Engineer: The binder covers a largely helical surface, with both charged and hydrophobic side chains, on a Brevundimonas RelE/ParE family toxin from a type II toxin-antitoxin system.

The target is: MRQVRWSKEARDAQRDWLDHLEGIDPRLTDRALAENEALSLRAGAGPFRFRPSRWRGLREASLVRWRKIIVFQVLGDEVLIISFYDARQDLTGVQPVPESN

The starting antibody Fv is: VH: EVQLVQSGAEVKKPGASVKVSCKASGYTFTASSMHWVRQAPGQGLEWIGGIDPKNGETKYRRKFQGRVTMTADTSTSTVYMELSSLRSEDTAVYYCTRERNLFGSFRFNYWGQGTLVTVSS VL: DVQVTQSPSSLSASVGDRVTITCRSSQSVTSYYGGYSLSWYLHKPGKAPQLLIYGAEHRKSGVPDRFSGSGSGTDFTLTISSLQPEDFATYYCLQLSGLVGTFGQGTKVEIK

The predicted pose of the binder on its target:
């Protein structure tokens, strides 16, 4: 099982989203956290079961209930989550920034 | 709409025990830890301990170890703090507060109204 | 137990002043997931504490822009860029990690 870690950009985007949910209904935040953790564990356990993203060399996974997409890369014995987007967002010209070893 | 409602004020004699309750609503009770914080007159905030209601795990500040017991009842969404062998310096307002953890950003984002415990002869 | 020391213990200031409060922890406040486990609270008599800053630098929704947090490792700062009449209160930092919390001693901000 690979360790899963989050870039600052991805953590900040998720924090902002989860803080938004907290302002609406903390029960939504509770569910979103549980689903987010479950998805992270799946990515660590089998990252190559996820589809390649539209960006070369990256993979993506959906939080379908929330219409959110995480974009990640495999770096040795880690999975690095590098971006977090709304699935309805216009991604024209958006370029996730992968890390180098 | 998160609410933490505490039991009412208590007056106790030295050597007695007090049990303060904190009923939670507006969130998934087992998804967040609950903490107890007190403020004695003229003093700062003092952390007493915390409980994870999912598994009952507790941590207490060392000065309260052996005198404090925290429990959670998931069927009523209620946390309890019992403080025994009361002394006059235990006179304080006792707060329950909810921990929220978003990717290591721990904080106390909701607080109960406070419970005054007075210990006097 | 972790020690957390605030400085100063009190200060006098006028409306419009810039106020700086520091918090020093005996242990690093970096959380298991990365980021910082340090938060700042405002406390007025008769009311429950109010969260201002979490994760060392993130302002809680609804907290005015004049409040900001910074710092890393063991040293952290709360800054009020232009003090307002409602800001006269006692301020606390909190280190919270693994179910264990430690408050600083508090900083009372008083009108000059």
């Amino acid at each position: 099982m690979r360790q899963v870690r989050w870039s600052k950009e991805a953590r900040d985007a998720q924090r902002d989203w989860l803080d938004h949910l907290e302002g609406i209904d903390p029960r939504l935040t509770d569910r979103a956290l549980a689903e987010n953790e479950a998805l992270s564990l799946r990515a660590g356990a089998g990252p190559f079961r996820f589809r390649p993203s539209r960006w070369r060399g990256l993979r993506e996974a959906s939080l379908v209930r929330w219409r959110k997409i995480i974009v990640f890369q495999v770096l040795g014995d880690e999975v690095l989550i590098i971006s977090f987007y709304d699935a309805r967002q216009d991604l024209t010209g958006v370029q996730p920034v992968p890390e180098s070893n | 709409e998160v609410q933490l409602v505490q039991s009412g004020a208590e007056v106790k004699k030295p050597g007695a025990s007090v049990k303060v309750s904190c009923k939670a609503s507006g969130y998934t009770f087992t998804a967040s830890s609950m903490h107890w914080v007190r403020q004695a007159p003229g003093q700062g905030l003092e952390w007493i301990g915390g409980i994870d209601p999912k598994n009952g795990e507790t941590k207490y500040r060392r000065k309260f170890q052996g005198r404090v017991t925290m429990t959670a009842d998931t069927s009523t969404s209620t946390v309890y703090m019992e403080l025994s062998s009361l002394r006059s310096e235990d006179t304080a307002v006792y707060y329950c507060t909810r921990e929220r953890n978003l990717f290591g950003s721990f904080r106390f984002n909701y607080w109960g109204q406070g419970t005054l415990v007075t210990v006097s002869s | 137990d972790v020690q957390v020391t605030q400085s100063p213990s009190s200060l006098s200031a006028s409306v419009g002043d810039r106020v700086t409060i520091t918090c020093r922890s005996s242990q690093s406040v970096t959380s298991y997931y990365g980021g910082y486990s340090l938060s700042w609270y405002l406390h007025k008599p008769g009311k429950a504490p109010q969260l201002l800053i979490y994760g060392a630098e993130h302002r809680k929704s609804g907290v005015p822009d004049r409040f900001s947090g910074s710092g890393s490792g063991t040293d952290f700062t709360l800054t009020i860029s232009s003090l307002q009449p409602e800001d006269f209160a006692t301020y606390y930092c909190l280190q919270l990690s693994g179910l264990v919390g430690t408050f600083g001693q508090g900083t009372k901000v008083e009108i000059k």

How do they meet?

Analyst: CDR-H3 lies across the target's helices, with VH Arg98 and Arg100 pairing with target Glu22 and Asp30, and VH Phe103 against target Trp6 and Gln14. Numbering is sequential along each chain. All structures and binding effects here are computed, not measured.

Engineer: What does VH A31K in CDR-H1 do, together with R100K and F103Q in CDR-H3?

Analyst: Predicted binding is reduced. The original residues touch target Trp6, Gln14, Glu22, Thr29 and Asp30, but the mutant cannot be placed reliably, so the cause is unclear. The start remains the running best.

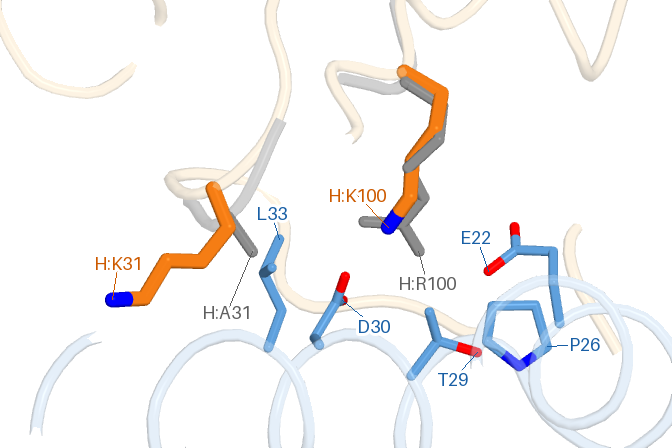
VH R100K and A31K near target Glu22, Asp30 and Leu33, with old side chains gray, new ones orange and target residues blue. Throughout, dashed lines are the polar contacts of just the one model drawn; a bond that most other predictions lack is treated as absent in the text.

Engineer: What about VH N101P in CDR-H3 with VL Y32I in CDR-L1?

Analyst: Predicted binding is unchanged, so neither is kept. Neither original residue holds a steady contact, and of the new ones only VL Ile32 grazes the target, at Val4.

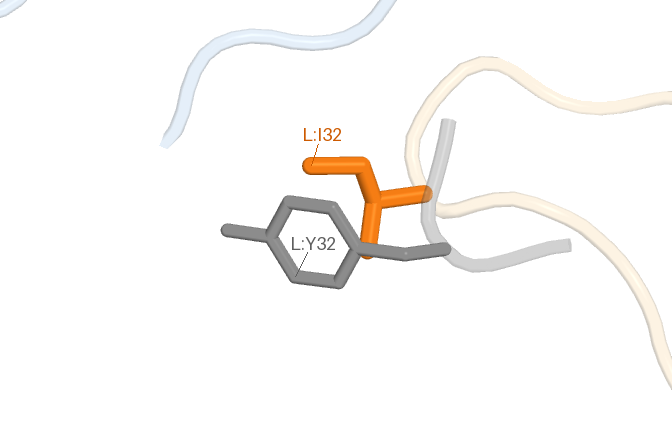
VL Y32I, with the old binder overlaid on the new pose and no target residue close enough to draw.

Engineer: And VH F103P alone?

Analyst: It leaves predicted binding about the same and is set aside. Proline keeps target Gln14 and trades Trp6 for Leu18. VL Tyr33 takes up target Trp6, which may compensate.

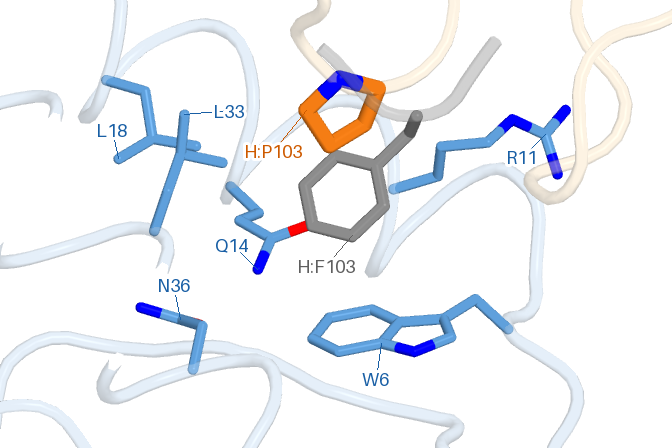
VH F103P among target Trp6, Gln14 and Leu18.

Engineer: How does VH R100F fare with VL G35E in CDR-L1?

Analyst: Predicted binding is greatly improved, making this the running best. VH Phe100 gives up arginine's salt bridges to lie against target Thr29 and Leu33, while VL Glu35 pairs with target Arg11, which glycine did not engage. Hydrophobic packing, the new charge pair or both could be responsible.

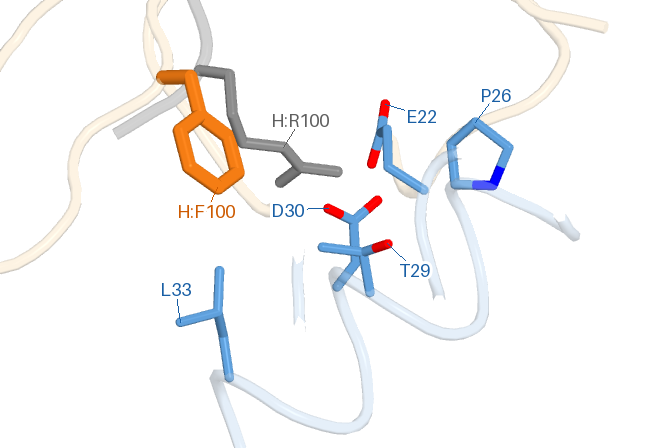
VH R100F beside target Glu22, Thr29, Asp30 and Leu33.

Engineer: On that background, what does VH L102N in CDR-H3 do?

Analyst: It is predicted to improve binding and is carried forward. Leucine's packing against target Arg15 and Leu18 gives way to a hydrogen bond with Gln14, suggesting that a small amide suits this polar neighbor.

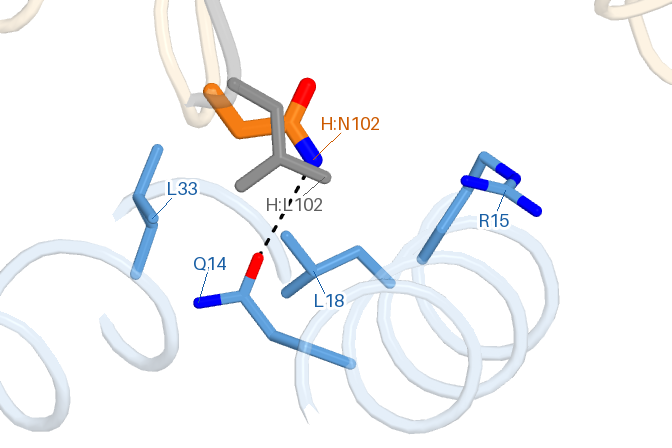
VH L102N near target Gln14, Arg15 and Leu18.

Engineer: What about VH Y110H in CDR-H3 with VL E35D?

Analyst: Predicted binding is sharply reduced, and both are dropped. VH His110 still touches target Glu22 but lacks tyrosine's hydrogen bond. VL Asp35 keeps the salt bridge to target Arg11, though its shorter reach may also matter.

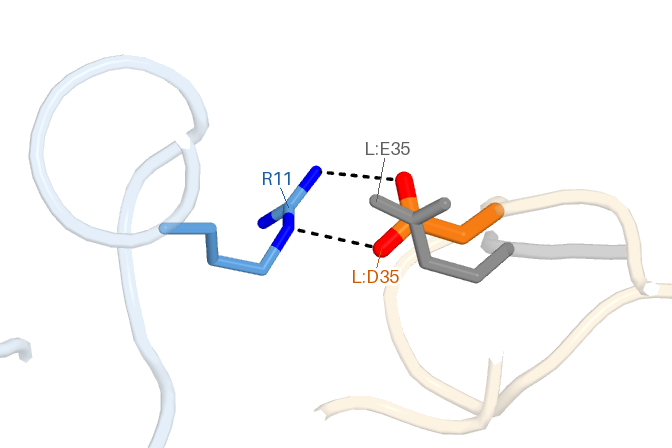
VL E35D beside target Arg11.

Engineer: And VH T28H in CDR-H1?

Analyst: This replacement is predicted to impair binding, so threonine stays. Both residues rest against target Asp30 and make a backbone hydrogen bond to it, so the contacts do not explain the loss.

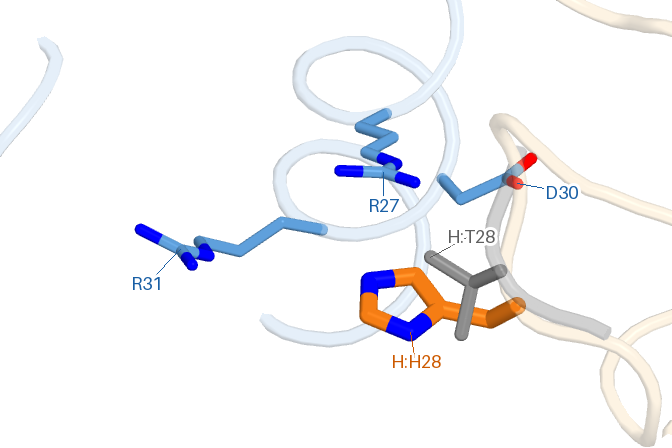
VH T28H near target Arg27, Asp30 and Arg31.

Engineer: What happens with VH Y27F in CDR-H1, VH N109K in CDR-H3 and VL Y33N in CDR-L1?

Analyst: Predicted binding is improved, and this mutant becomes the running best. VH Lys109 forms a salt bridge with target Glu22, which asparagine only brushed. VL Asn33 exchanges packing on target Trp6 for a hydrogen bond to its backbone, while VH position 27 stays peripheral. The charge pair is a plausible cause, but is not isolated.

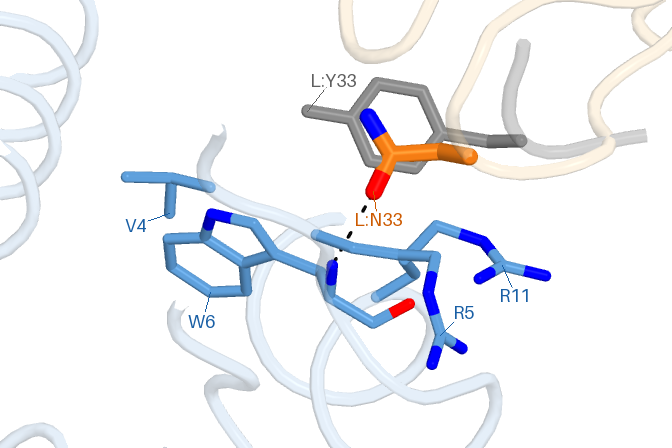
VL Y33N beside target Arg5, Trp6 and Arg11.

Engineer: How about VH T28D with N101P?

Analyst: They greatly reduce predicted binding and are not kept. VH Asp28 retains threonine's contacts but puts a negative charge by target Asp30, possibly repelling it. VH Pro101 settles against target Leu33, and VH Asn102 loses its bond to target Gln14.

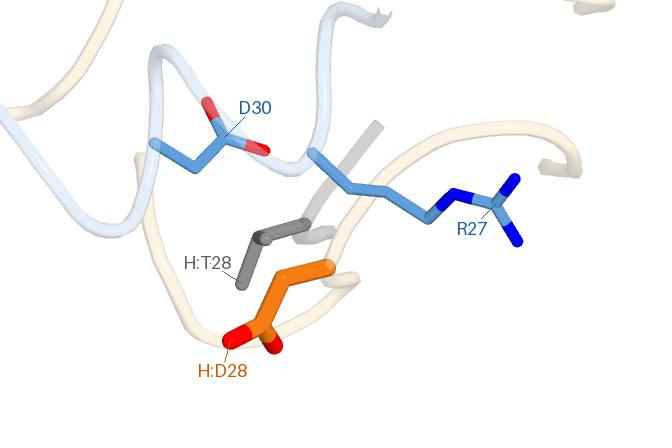
VH T28D near target Arg27 and Asp30.

Engineer: What does VH A31N do?

Analyst: Predicted binding is strongly reduced, so alanine stays. Its packing against target Asp30 disappears, as does that of VH Thr28, and asparagine merely skims target Ala34. There may be room for only a small side chain.

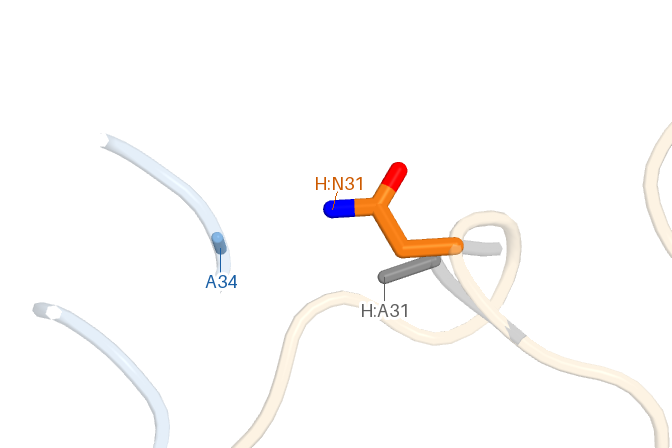
VH A31N near target Ala34, with the old binder overlaid on the new pose.

Engineer: And VH F103P with VL Y32F and E35D?

Analyst: This mutant is predicted to impair binding severely and is discarded. VH Pro103 loses target Trp6 and Arg11. VL position 32 leaves target Gln3, Val4, Arg5 and Glu78 for Trp6, Leu33 and Glu37. VL Asp35 pairs with target Arg11, whereas glutamate in the running best also reaches Arg15. Any of these shifts could contribute.

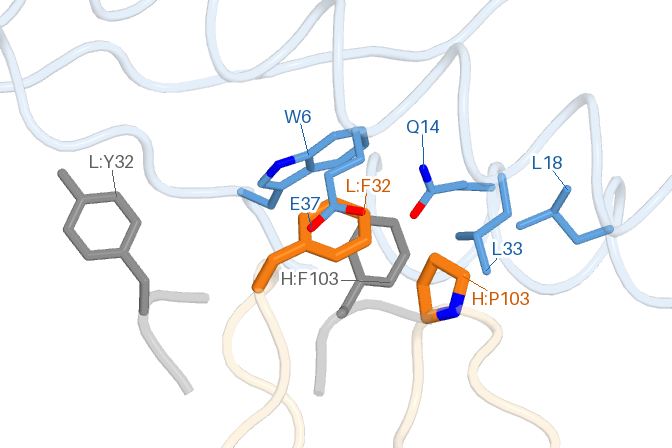
VL Y32F and VH F103P near target Trp6, Gln14 and Leu33, with the old binder overlaid on the new pose.

Engineer: What about VH F27Y with VL Y32I?

Analyst: Predicted binding is essentially unchanged, and the running best stands. VH Tyr27 adds a backbone hydrogen bond to target Arg27. VL Ile32 keeps target Gln3 and Arg5 but loses Val4 and the bond to Glu78. These differences may be minor or may cancel.

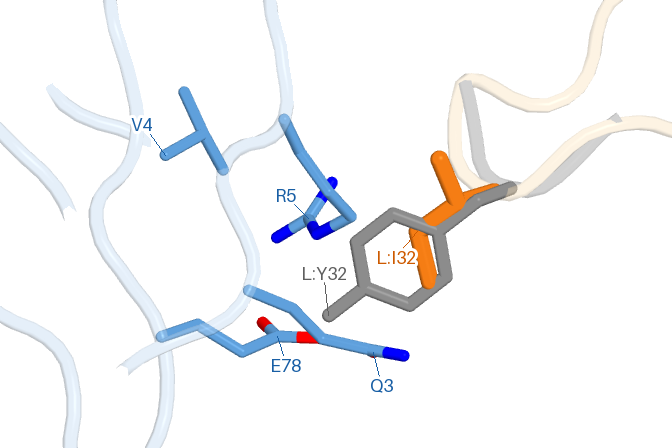
VL Y32I beside target Gln3, Val4, Arg5 and Glu78.

Engineer: How does VH F103Y fare?

Analyst: Predicted binding is greatly reduced, so phenylalanine stays. Tyrosine preserves the packing and hydrogen-bonds to target Gln14, but VH Asn102 loses its own bond there. The added hydroxyl may displace a more useful partner.

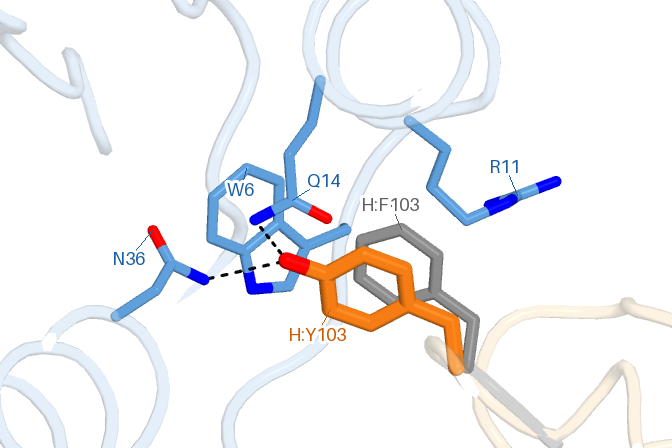
VH F103Y among target Trp6, Arg11 and Gln14.

Engineer: And VH F103Y combined with VH T28S and Y110K?

Analyst: Together they are predicted to impair binding heavily, and none is kept. No dependable pose shows what becomes of the contacts with target Trp6, Glu22 or Asp30. VH F103Y is unfavorable alone and could be enough.

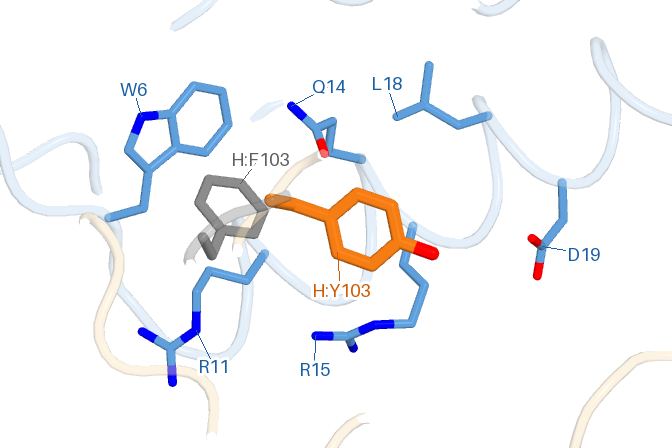
VH F103Y near target Trp6, Arg11 and Gln14, with the mutant overlaid on the earlier pose.

Engineer: What does VL N33F do?

Analyst: Predicted binding holds level, and asparagine is retained. Phenylalanine packs against target Trp6 instead of bonding to its backbone, and the backbone hydrogen bond to target Arg11 survives. Either arrangement seems acceptable.

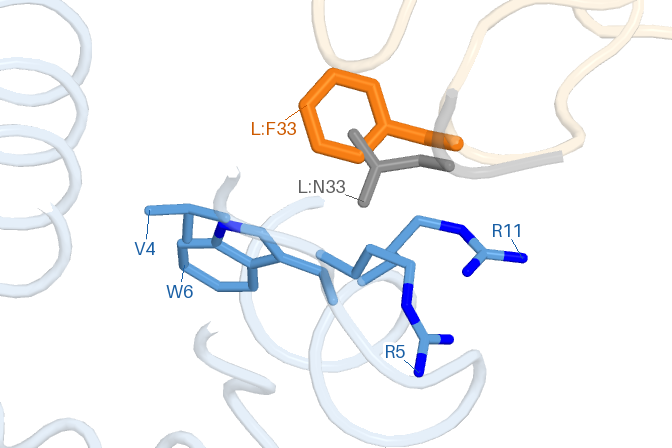
VL N33F beside target Arg5, Trp6 and Arg11.

Engineer: How about VH F100L and Y110S with VL E35Y?

Analyst: Predicted binding is much reduced, so the running best stands. The replacements alter the partners of target Thr29, Leu33 and Glu22 and remove the charge facing target Arg11 and Arg15. The pose is too uncertain to apportion blame.

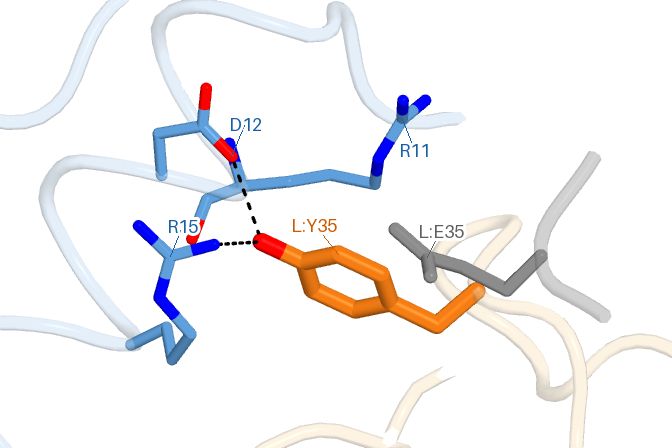
VL E35Y near target Arg11, Asp12 and Arg15.

Engineer: And VH R98K with F103H, both in CDR-H3?

Analyst: The pair sharply reduces predicted binding and is dropped. VH Lys98 hardly reaches target Asp30, losing arginine's salt bridge. VH His103 keeps target Trp6 and Arg11 and bonds to Gln14, while VL Tyr32 loses its packing on the target's first strand. Either replacement could be responsible.

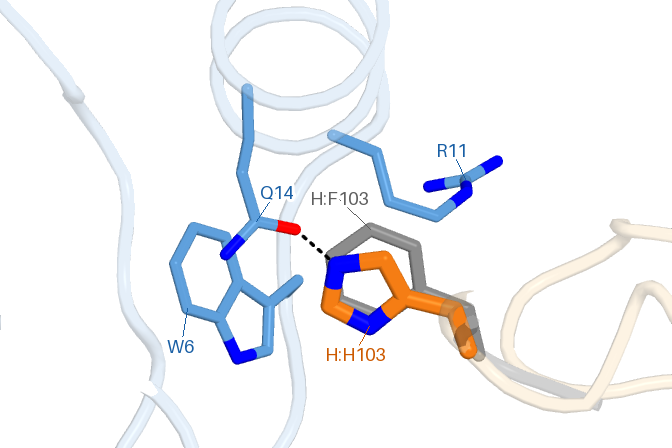
VH F103H among target Trp6, Arg11 and Gln14.

Engineer: What about VH N102V with F103M?

Analyst: Predicted binding is greatly reduced, and neither is kept. Valine contacts target Leu18 and Leu33, but its side chain cannot hydrogen-bond to Gln14. Methionine holds target Trp6 while losing Arg11 and Gln14. Releasing that glutamine may be the cost.

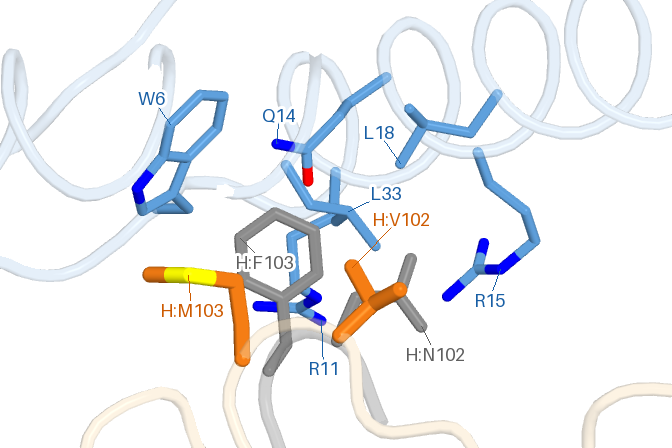
VH F103M and N102V near target Trp6, Gln14, Leu18 and Leu33.

Engineer: Which design is best overall?

Analyst: The mutant carrying VH Y27F, R100F, L102N and N109K with VL Y33N and G35E. Its predicted binding is greatly improved over the start, and its interface is modelled with confidence.

Its sequence is: VH: EVQLVQSGAEVKKPGASVKVSCKASGFTFTASSMHWVRQAPGQGLEWIGGIDPKNGETKYRRKFQGRVTMTADTSTSTVYMELSSLRSEDTAVYYCTREFNNFGSFRFKYWGQGTLVTVSS VL: DVQVTQSPSSLSASVGDRVTITCRSSQSVTSYNGEYSLSWYLHKPGKAPQLLIYGAEHRKSGVPDRFSGSGSGTDFTLTISSLQPEDFATYYCLQLSGLVGTFGQGTKVEIK

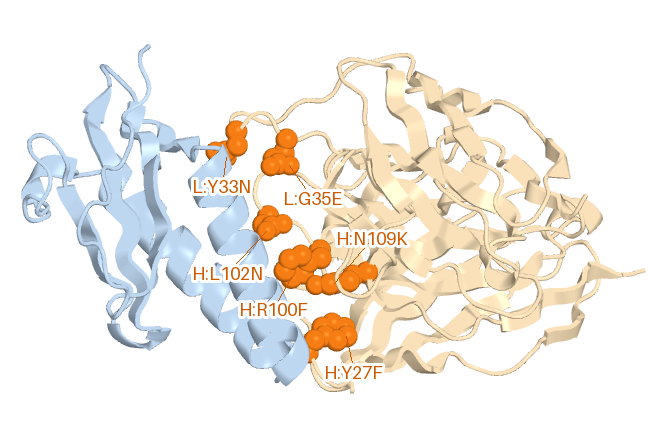
The whole final complex, with the target pale blue, the binder pale orange and side chains that differ from the start as orange spheres.

Engineer: What does this target want from a binder?

Analyst: The predictions favor matched charges around an aromatic center. VL Glu35 faces target Arg11 and Arg15, VH Arg98 faces target Asp30, and VH Lys109 and the hydrogen-bonding Tyr110 meet target Glu22. Between them, VH Phe100 covers target Thr29 and Leu33, and VH Phe103 covers target Trp6. Much of this rests on combined replacements, so individual contributions are uncertain. Single replacements support a small amide at VH 102 for target Gln14, and compact VH Thr28 and Ala31 by target Asp30.

They disfavor histidine at VH 28, asparagine at VH 31 and tyrosine at VH 103, as well as every combination that shortens or neutralizes VL Glu35. Proline at VH 103 is tolerated in the starting design, but that may depend on context. VH 27 and VL 32 and 33 appear to leave more room for variation.